# Shaping a minibinder against YxlF

A phenylalanine sits among leucine and isoleucine side chains on a helix of YxlF, a bacterial ABC transporter ATP-binding protein. A 75-residue minibinder is modelled against this greasy patch and the loops around it. Every structure here is computed, and the effect of each mutation is inferred from predictions, not measured.

Target sequence: MLICDKLYKRYAKNAPYAVEDLTLKVGEGEIFGFLGPNGAGKSTTIKMIVSLLNSDSGEVSLDGITAKDDPIAYKRLIGYVADEPQFYDKMSANEHLAFIGDLYRIPQDERTERISKLAVTLRLQDALDDEIGSFSHGMRQKLAIISALLPAPKLLVLDEPMVGLDPKASFEVKNLLKELAKEGKIVFFSTHVLEVAQQLCTSLGIINEGKLIYHGTFEALQNERDESLEELFLELTEKG

Starting binder: MFKRIVKIAVLLLEQLLEKHPKFSDKVKKRIRKVIELLKKGKLTEEELFQIYYFYNVGNDPEGFLKTLEKIIKKR

Here is the predicted structure of the unmutated complex.
Amino acid sequence: MLICDKLYKRYAKNAPYAVEDLTLKVGEGEIFGFLGPNGAGKSTTIKMIVSLLNSDSGEVSLDGITAKDDPIAYKRLIGYVADEPQFYDKMSANEHLAFIGDLYRIPQDERTERISKLAVTLRLQDALDDEIGSFSHGMRQKLAIISALLPAPKLLVLDEPMVGLDPKASFEVKNLLKELAKEGKIVFFSTHVLEVAQQLCTSLGIINEGKLIYHGTFEALQNERDESLEELFLELTEKG
Amino acid sequence: MFKRIVKIAVLLLEQLLEKHPKFSDKVKKRIRKVIELLKKGKLTEEELFQIYYFYNVGNDPEGFLKTLEKIIKKR
């Protein structure tokens, strides 16, 4: 269970809150879509969840573990895929994954099995011996996802994961995320694109001007209105 | 195992210095100090984990800088 409890964050004493009174819970097996316009507080919230940014007040916990109480144990439960993943371009994908395996002390048989399964699922298996510098944006995204999943985290957090992916790569990533949820993992992704959230998430949160203005399912949101999801999203985030 | 982690961590940090000229001189000096400590074998496994965890962010210099400062201050 991921729990955000009354999170607040502003970047200057006199600035408006980037995130204000944010409370949400995301359970095992959920694919949670964090939807909002750019500048609404999505990235700030993600950074607090993954412990890259301290909240001004409130707390984030994962299965009762907080970053304040045990920062290493907390971070080991999380796989994070940034919007622009960073690699050393002159190494192969296999060399990078060996580095991750060493860093997390993953037994060789387990890492071999996990790498094979993840690479086949994302259709990257034939590129693992190629230099990362030759990778397309989509291939770099897939490698970032494999890297984040190799340690077998409880929570996978992805920042704008579908941006710049062709339809085939997008389909492969969506299928992997659905498989992780079926295994009982927690998937948390941000997007500013309603269609991405609609296609993938089992539950959603809508954030605007630093405030969580909806938390629920698309079904609950749609069943109350005759409007399209696009019209309803625009109404909820008006002037955002 | 440890040799590979240290070698790749050095390569990642050196690439970061090369690709991000926007870092202030203060930030660059901290990164170079951490590279020096890495090459001397003076960082722990937990410190290497923290460097990698923050390296993957790219866009959060505050958390990264605080991590580097903690590593340097222990010396």

The binder meets the target mainly through its first and third helices, with its I5, I8, L12 and Y52 gathered around that phenylalanine, target F99. Each round mutates the reference, meaning the best design so far. Mutations are always in the binder.

## 1. I5W + Q50W

Binder I5 rests on target F99, D102 and L103, while Q50 touches target I72 and hydrogen-bonds to K75. What do two tryptophans do here?

The design is predicted to bind far more weakly. W5 loses target D102, and W50 gives up the hydrogen bond while lying against P71 and I72. Excess bulk or the missing bond could be responsible.

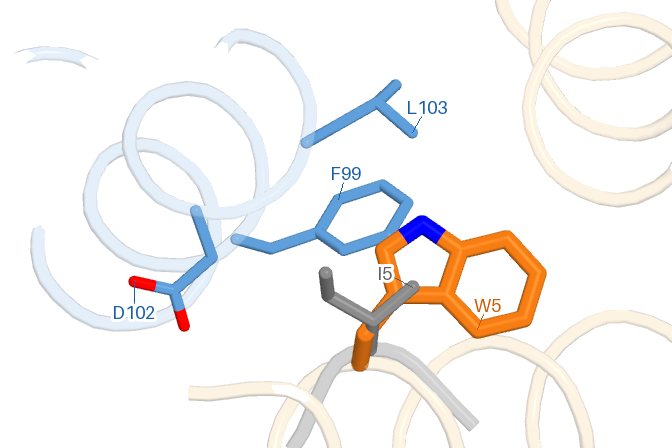
I5W beside target F99, D102 and L103, with the old side chain gray, the new one orange and target residues blue. Each close-up shows one of several predicted models, with close polar atoms joined by dashes; only those that persist from model to model count as bonds in the text.

## 2. L12M + N56K

Binder L12 contacts target F87, Y88 and F99, and N56 only grazes Y80, A82, P85 and Q86. How do longer side chains fare?

Computed binding goes up, and this becomes the reference. M12 keeps only target F99, but K56 forms a backbone-to-backbone hydrogen bond with Q86, and binder Y52 reaches target H96. Closer seating of the third helix may explain the gain.

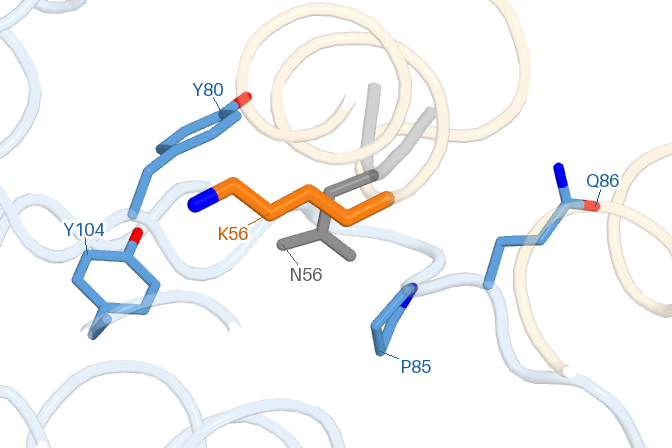
N56K with target Y80, P85, Q86 and Y104.

## 3. L48Q + Y53W

Binder L48 brushes target L103. Y53 lies on target L52 and K75 and hydrogen-bonds to the V50 backbone. What follows from an amide and a larger ring?

The pair is predicted to be deleterious. W53 keeps the bond and adds packing on target V50 and I78, but binder F49 loses target R76 and Y52 loses H96. The ring may displace its neighbours, or glutamine may suit position 48 poorly.

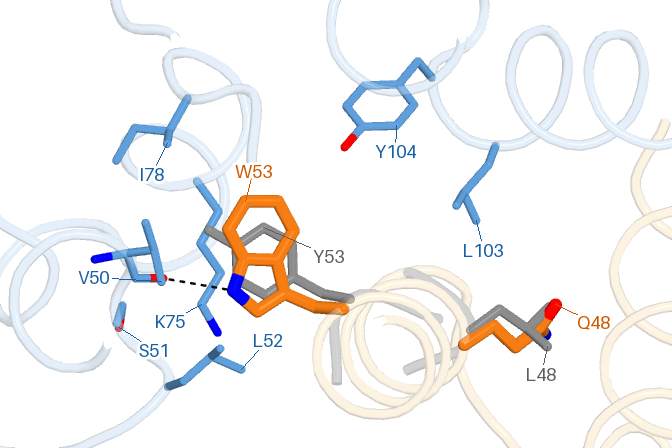
Y53W and L48Q with target V50, L52, K75, I78 and L103.

## 4. I5M + V57E

Binder I5 touches target F99, D102 and L103, and V57 meets target L52 and Y80. What happens with methionine and glutamate?

Computed binding hardly moves, so the reference stays. Flexible M5 preserves all three contacts. E57 gains a salt bridge to target K47 and a hydrogen bond to Y80, which may only repay the cost of shedding water.

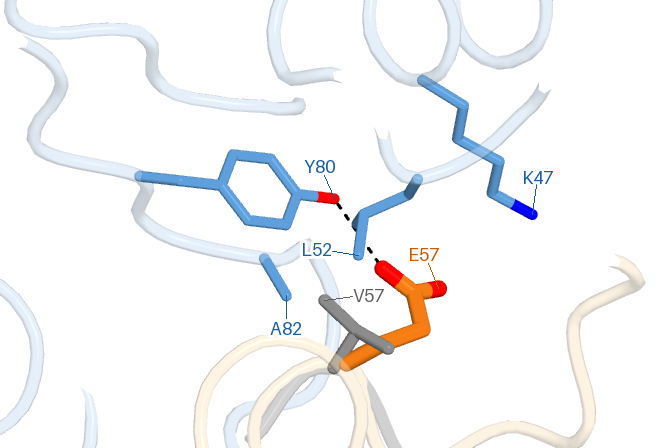
V57E with target K47, L52, Y80 and A82.

## 5. Y53L + F54P

Binder Y53 hydrogen-bonds to the target V50 backbone, and both it and F54 lean on target L52. How do leucine and proline compare?

This is expected to be a much weaker binder. Leucine cannot make the hydrogen bond, and binder Y55 and K56 lose their hold on target Q86. Proline, lacking a backbone NH, probably distorts the helix as well.

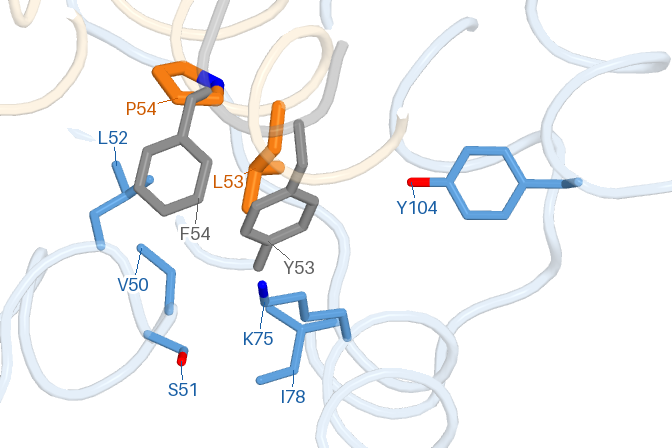
Y53L and F54P with target V50, S51, L52 and K75.

## 6. L11M + E46K

Binder L11 sits against target Y88, and E46 just reaches target I72. Do methionine and a reversed charge matter?

The mutations are predicted to be neutral and are not kept. Both contacts persist as before, suggesting that methionine can stand in for leucine and that charge at 46 matters little.

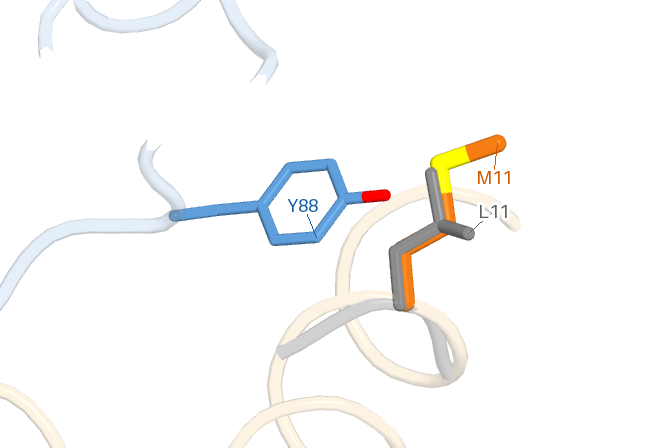
L11M beside target Y88.

## 7. L48M + T67I

Binder L48 skims target L103, while T67, in the fourth helix, has no lasting target contact. What do methionine and isoleucine bring?

The design is predicted to bind more tightly and becomes the reference. Neither residue adds a contact, though binder R4 now rests on target A98. The interface offers little explanation; better packing within the binder is one possibility.

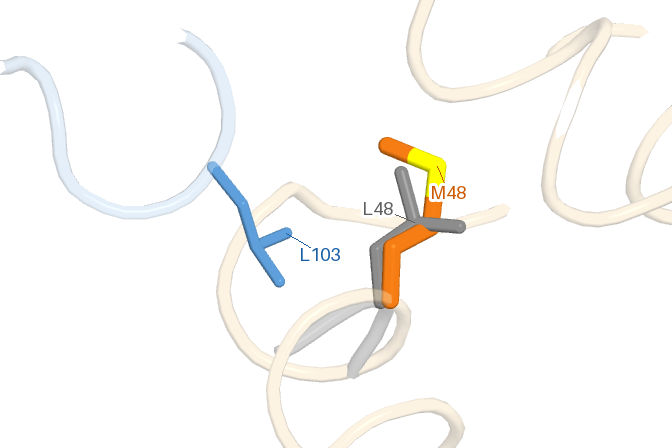
L48M beside target L103.

## 8. I8T + E46D

Binder I8 contacts target M91 and F99, and E46 lies at the edge of target I72. What comes of shortening both?

Both are predicted to be tolerated, without displacing the reference. T8 retains its two partners, perhaps because threonine is branched like isoleucine, and D46 settles against target I72.

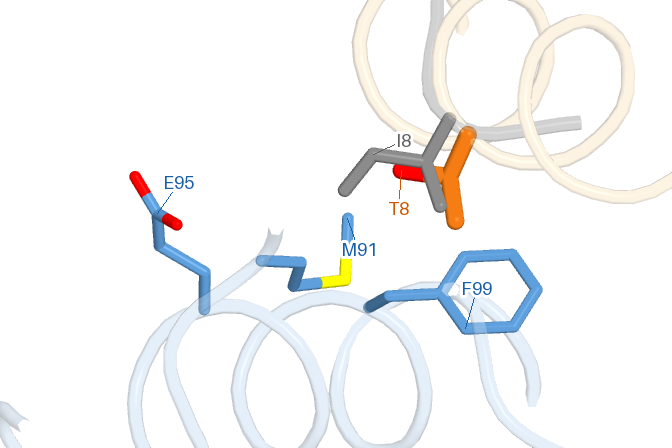
I8T with target M91, E95 and F99.

## 9. R4E + K33E + V57A

Binder R4 touches target A98 and forms a salt bridge with D102. K33 has no steady partner, and V57 meets target L52 and Y80. What do two charge reversals and a smaller side chain do?

Computed binding stays about level, and the reference stands. E4 leaves the interface and A57 keeps only target L52. The salt bridge appears dispensable, unless another mutation offsets its loss.

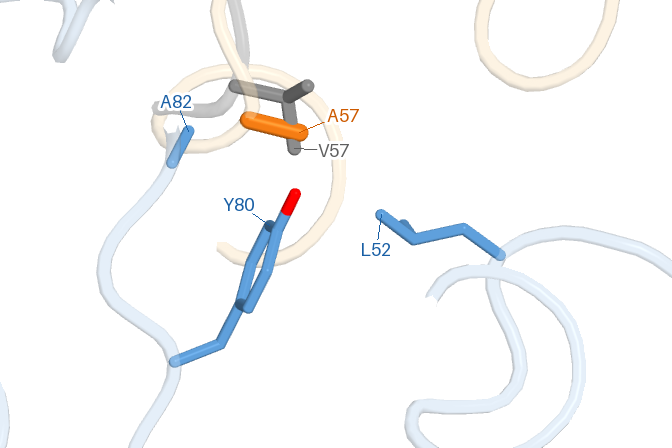
V57A with target L52, Y80 and A82.

## 10. M48Q + Y52F

Binder M48 brushes target L103, while Y52 nestles among target H96, F99, I100 and L103. What happens when 48 turns polar and 52 loses its hydroxyl?

The pair is predicted to be severely damaging. F52 loses target H96 and I100, and the hydrogen bonds from binder Y55 and K56 to the target Q86–F87 loop disappear. The hydroxyl may help seat the helix, but Q48 also featured in round 3 and may share the blame.

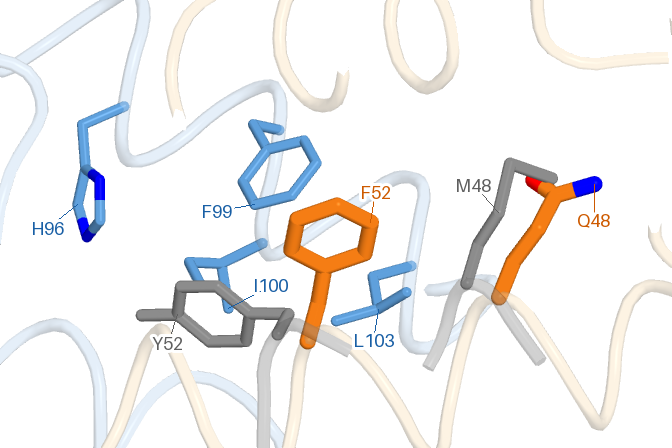
Y52F and M48Q with target H96, F99, I100 and L103.

## 11. A9L + R30A + V57A

Binder A9 scarcely reaches target F99, R30 has no steady partner, and V57 touches target L52 and Y80. How does one larger side chain with two smaller ones fare?

The set is predicted to be beneficial and becomes the reference. L9 now presses on target F99, and binder Y53 gains target V50, although K56 loses its backbone bond to Q86. Since V57A was part of a neutral set in round 9, added hydrophobic cover from L9 is a plausible cause, though not an isolated one.

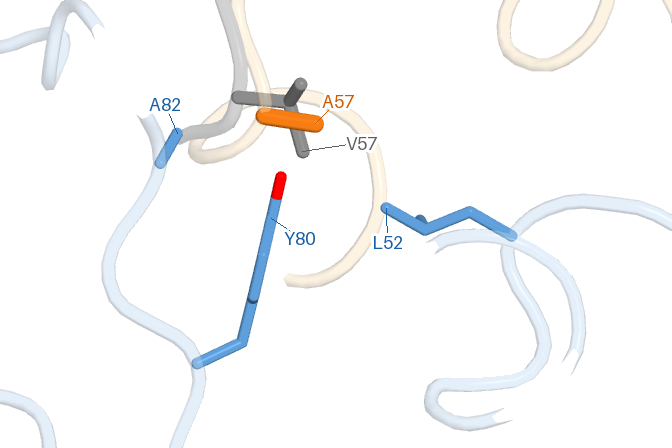
V57A with target L52, Y80 and A82.

## 12. M1H + Y52L + K56N

Binder M1 rests on target D102, Y52 on H96, F99, I100 and L103, and K56 on Y80. What do histidine, leucine and a return to asparagine produce?

Computed binding goes down. Binder L52 misses target H96, while H1 and N56 make only glancing contacts. As in round 10, replacing the tyrosine costs H96, hinting that its reach matters, though undoing N56K may also contribute.

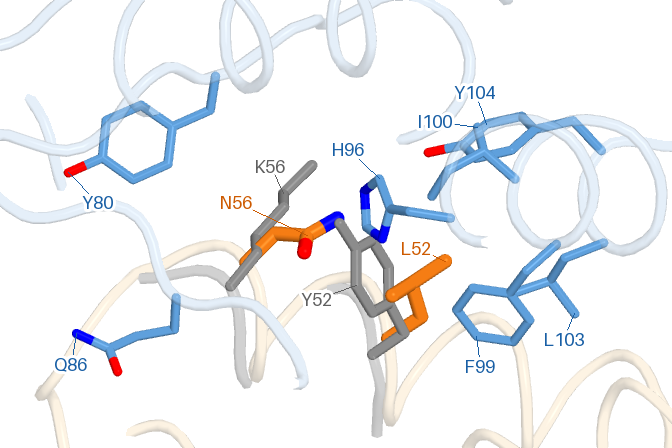
Y52L and K56N with target Y80, Q86, H96, F99, I100 and L103.

## 13. M1A + Y55H

Binder M1 touches target D102, and Y55 lies on target Q86, hydrogen-bonding to it through its own backbone. How do alanine and histidine perform?

The result is predicted to be neutral, leaving the reference in place. A1 and H55 keep their packing partners, but the Q86 bond goes. Binder I5 and L9 slip off target F99 as K56 and A57 gain hydrogen bonds to target Y80 and K47, so gains and losses may cancel.

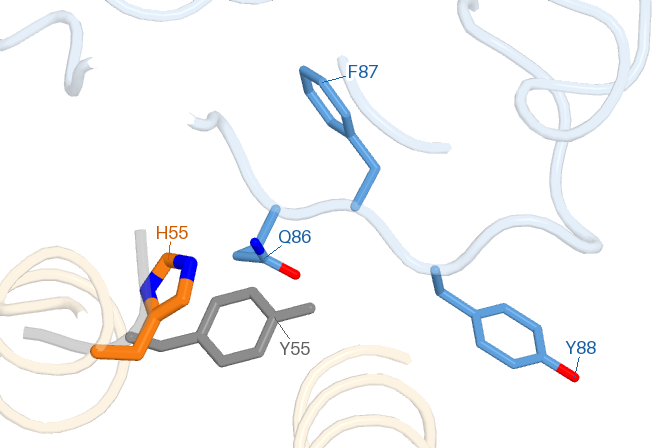
Y55H with target Q86, F87 and Y88.

## 14. F54Y + K74A

Binder F54 leans on target L52, and K74 makes no lasting target contact. Does adding a hydroxyl and removing a charge matter?

This is expected to bind about as well as the reference, which stays. Y54 still meets target L52, so the ring probably does the same job with or without a hydroxyl.

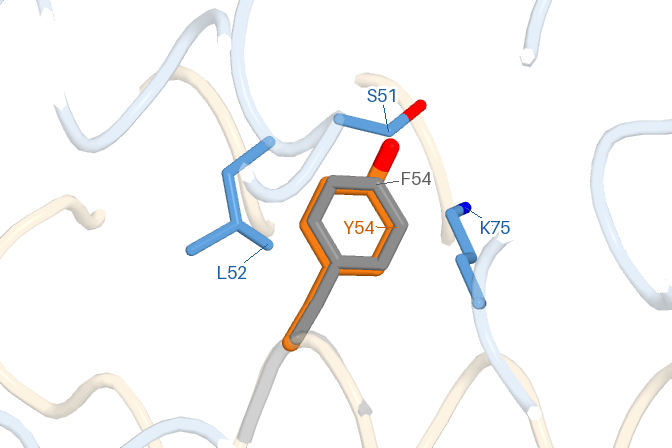
F54Y with target S51, L52 and K75.

## 15. I5F + Y55L

Binder I5 spans target F99, D102 and L103, while Y55 packs against and bonds to target Q86. What if one gains a ring and the other loses one?

The design is predicted to bind more weakly. F5 retains only target F99, binder L9 loses F99, and L55 hardly touches Q86. With round 1, this suggests that rings fit poorly at 5, although position 55 may also prefer its ring.

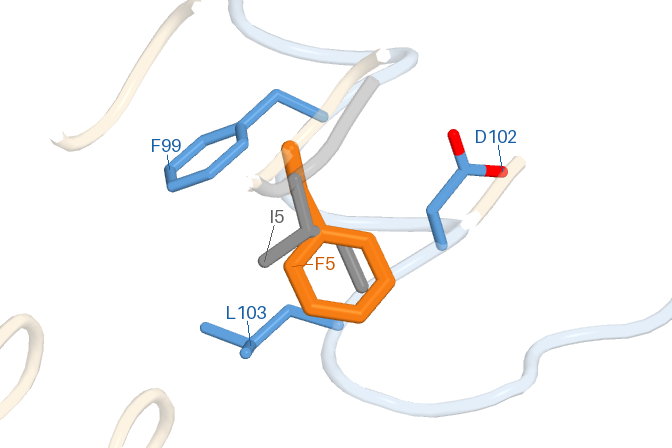
I5F with target F99, D102 and L103.

## 16. F49W + F54Y

Binder F49 contacts target I72, K75, R76, L103 and Y104, and F54 touches target L52. What do larger aromatics do here?

They are predicted to be tolerated, with no gain, and are not kept. W49 holds all its partners except target I72, and Y54 hydrogen-bonds to target K75. Since F54Y was also in a neutral pair earlier, position 49 seems to have room for tryptophan.

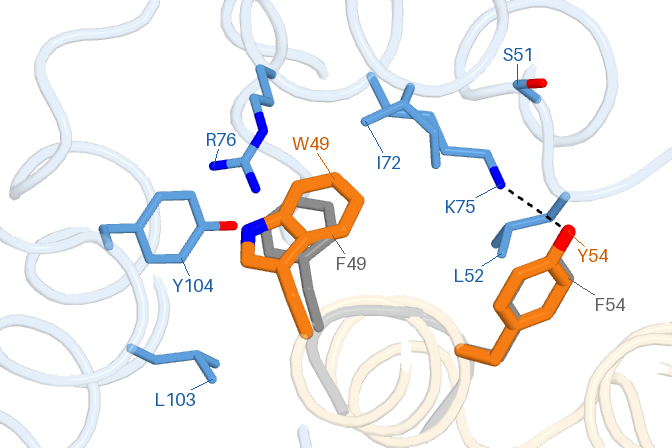
F49W and F54Y with target L52, I72, K75, R76, L103 and Y104.

## 17. E46W + Y53L + G58S

Binder E46 touches target I72, and G58 grazes Q86. Y53 lies on target V50, L52 and K75 and bonds to the V50 backbone. How do tryptophan, leucine and serine fare?

This is expected to be a weaker binder. W46 spreads over target P71, I72 and K75, but binder F49 and Q50 lose I72. L53 drops the hydrogen bond and nearly all its packing, this time without a neighbouring proline. Either change could outweigh the new bonds from binder Y55 to the target F87 and Y88 backbone.

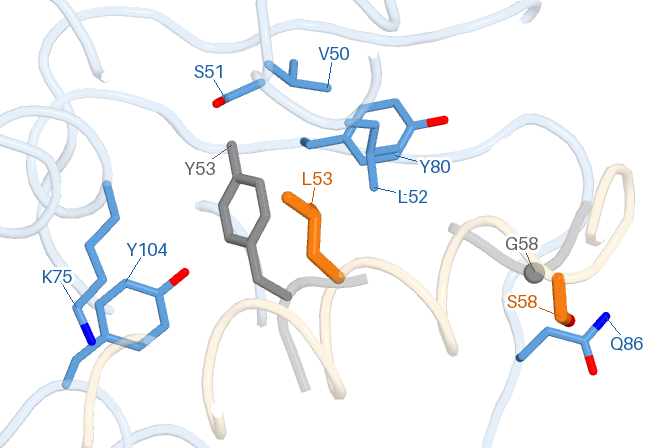
Y53L and G58S with target V50, L52, K75, Y80 and Q86.

## The final design

The best design comes from round 11 and carries A9L + L12M + R30A + L48M + N56K + V57A + T67I. It is predicted to bind far more tightly than the starting binder.

Final binder: MFKRIVKILVLMLEQLLEKHPKFSDKVKKAIRKVIELLKKGKLTEEEMFQIYYFYKAGNDPEGFLKILEKIIKKR

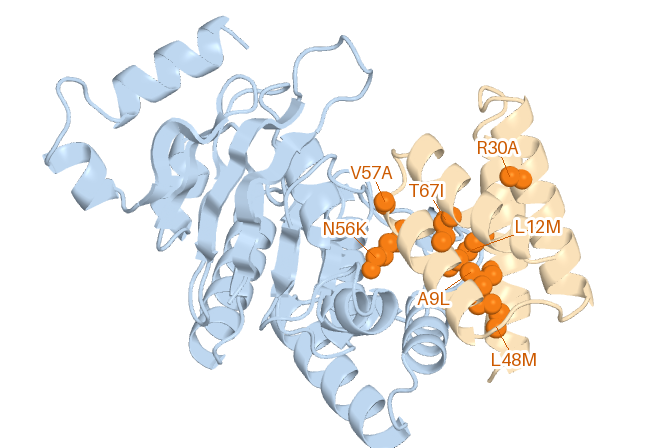
The final complex, with the target pale blue, the binder pale orange and side chains that differ from the start as orange spheres.

## What YxlF wants from a binder

The predictions favor non-aromatic hydrophobic side chains from the first helix around target F99: isoleucine or methionine at binder position 5, leucine at 9 and methionine at 12. Binder Q15 and K19 hold the adjoining target F87–D89 loop, though neither was varied.

On the third helix, they favor tyrosine at 52, reaching target H96, and at 53, bonding to the V50 backbone. Aromatic rings suit 49, 54 and 55, while methionine at 48 and lysine at 56 each arrived with a predicted gain. Positions 4, 8, 11 and 57 look more forgiving, and salt bridges from 4 or 57 show no clear benefit.

Because mutations came in groups, the warnings are inferences too. The predictions disfavor replacing Y52 or Y53, large rings at 5, tryptophan at 50, glutamine at 48, and proline within the third helix.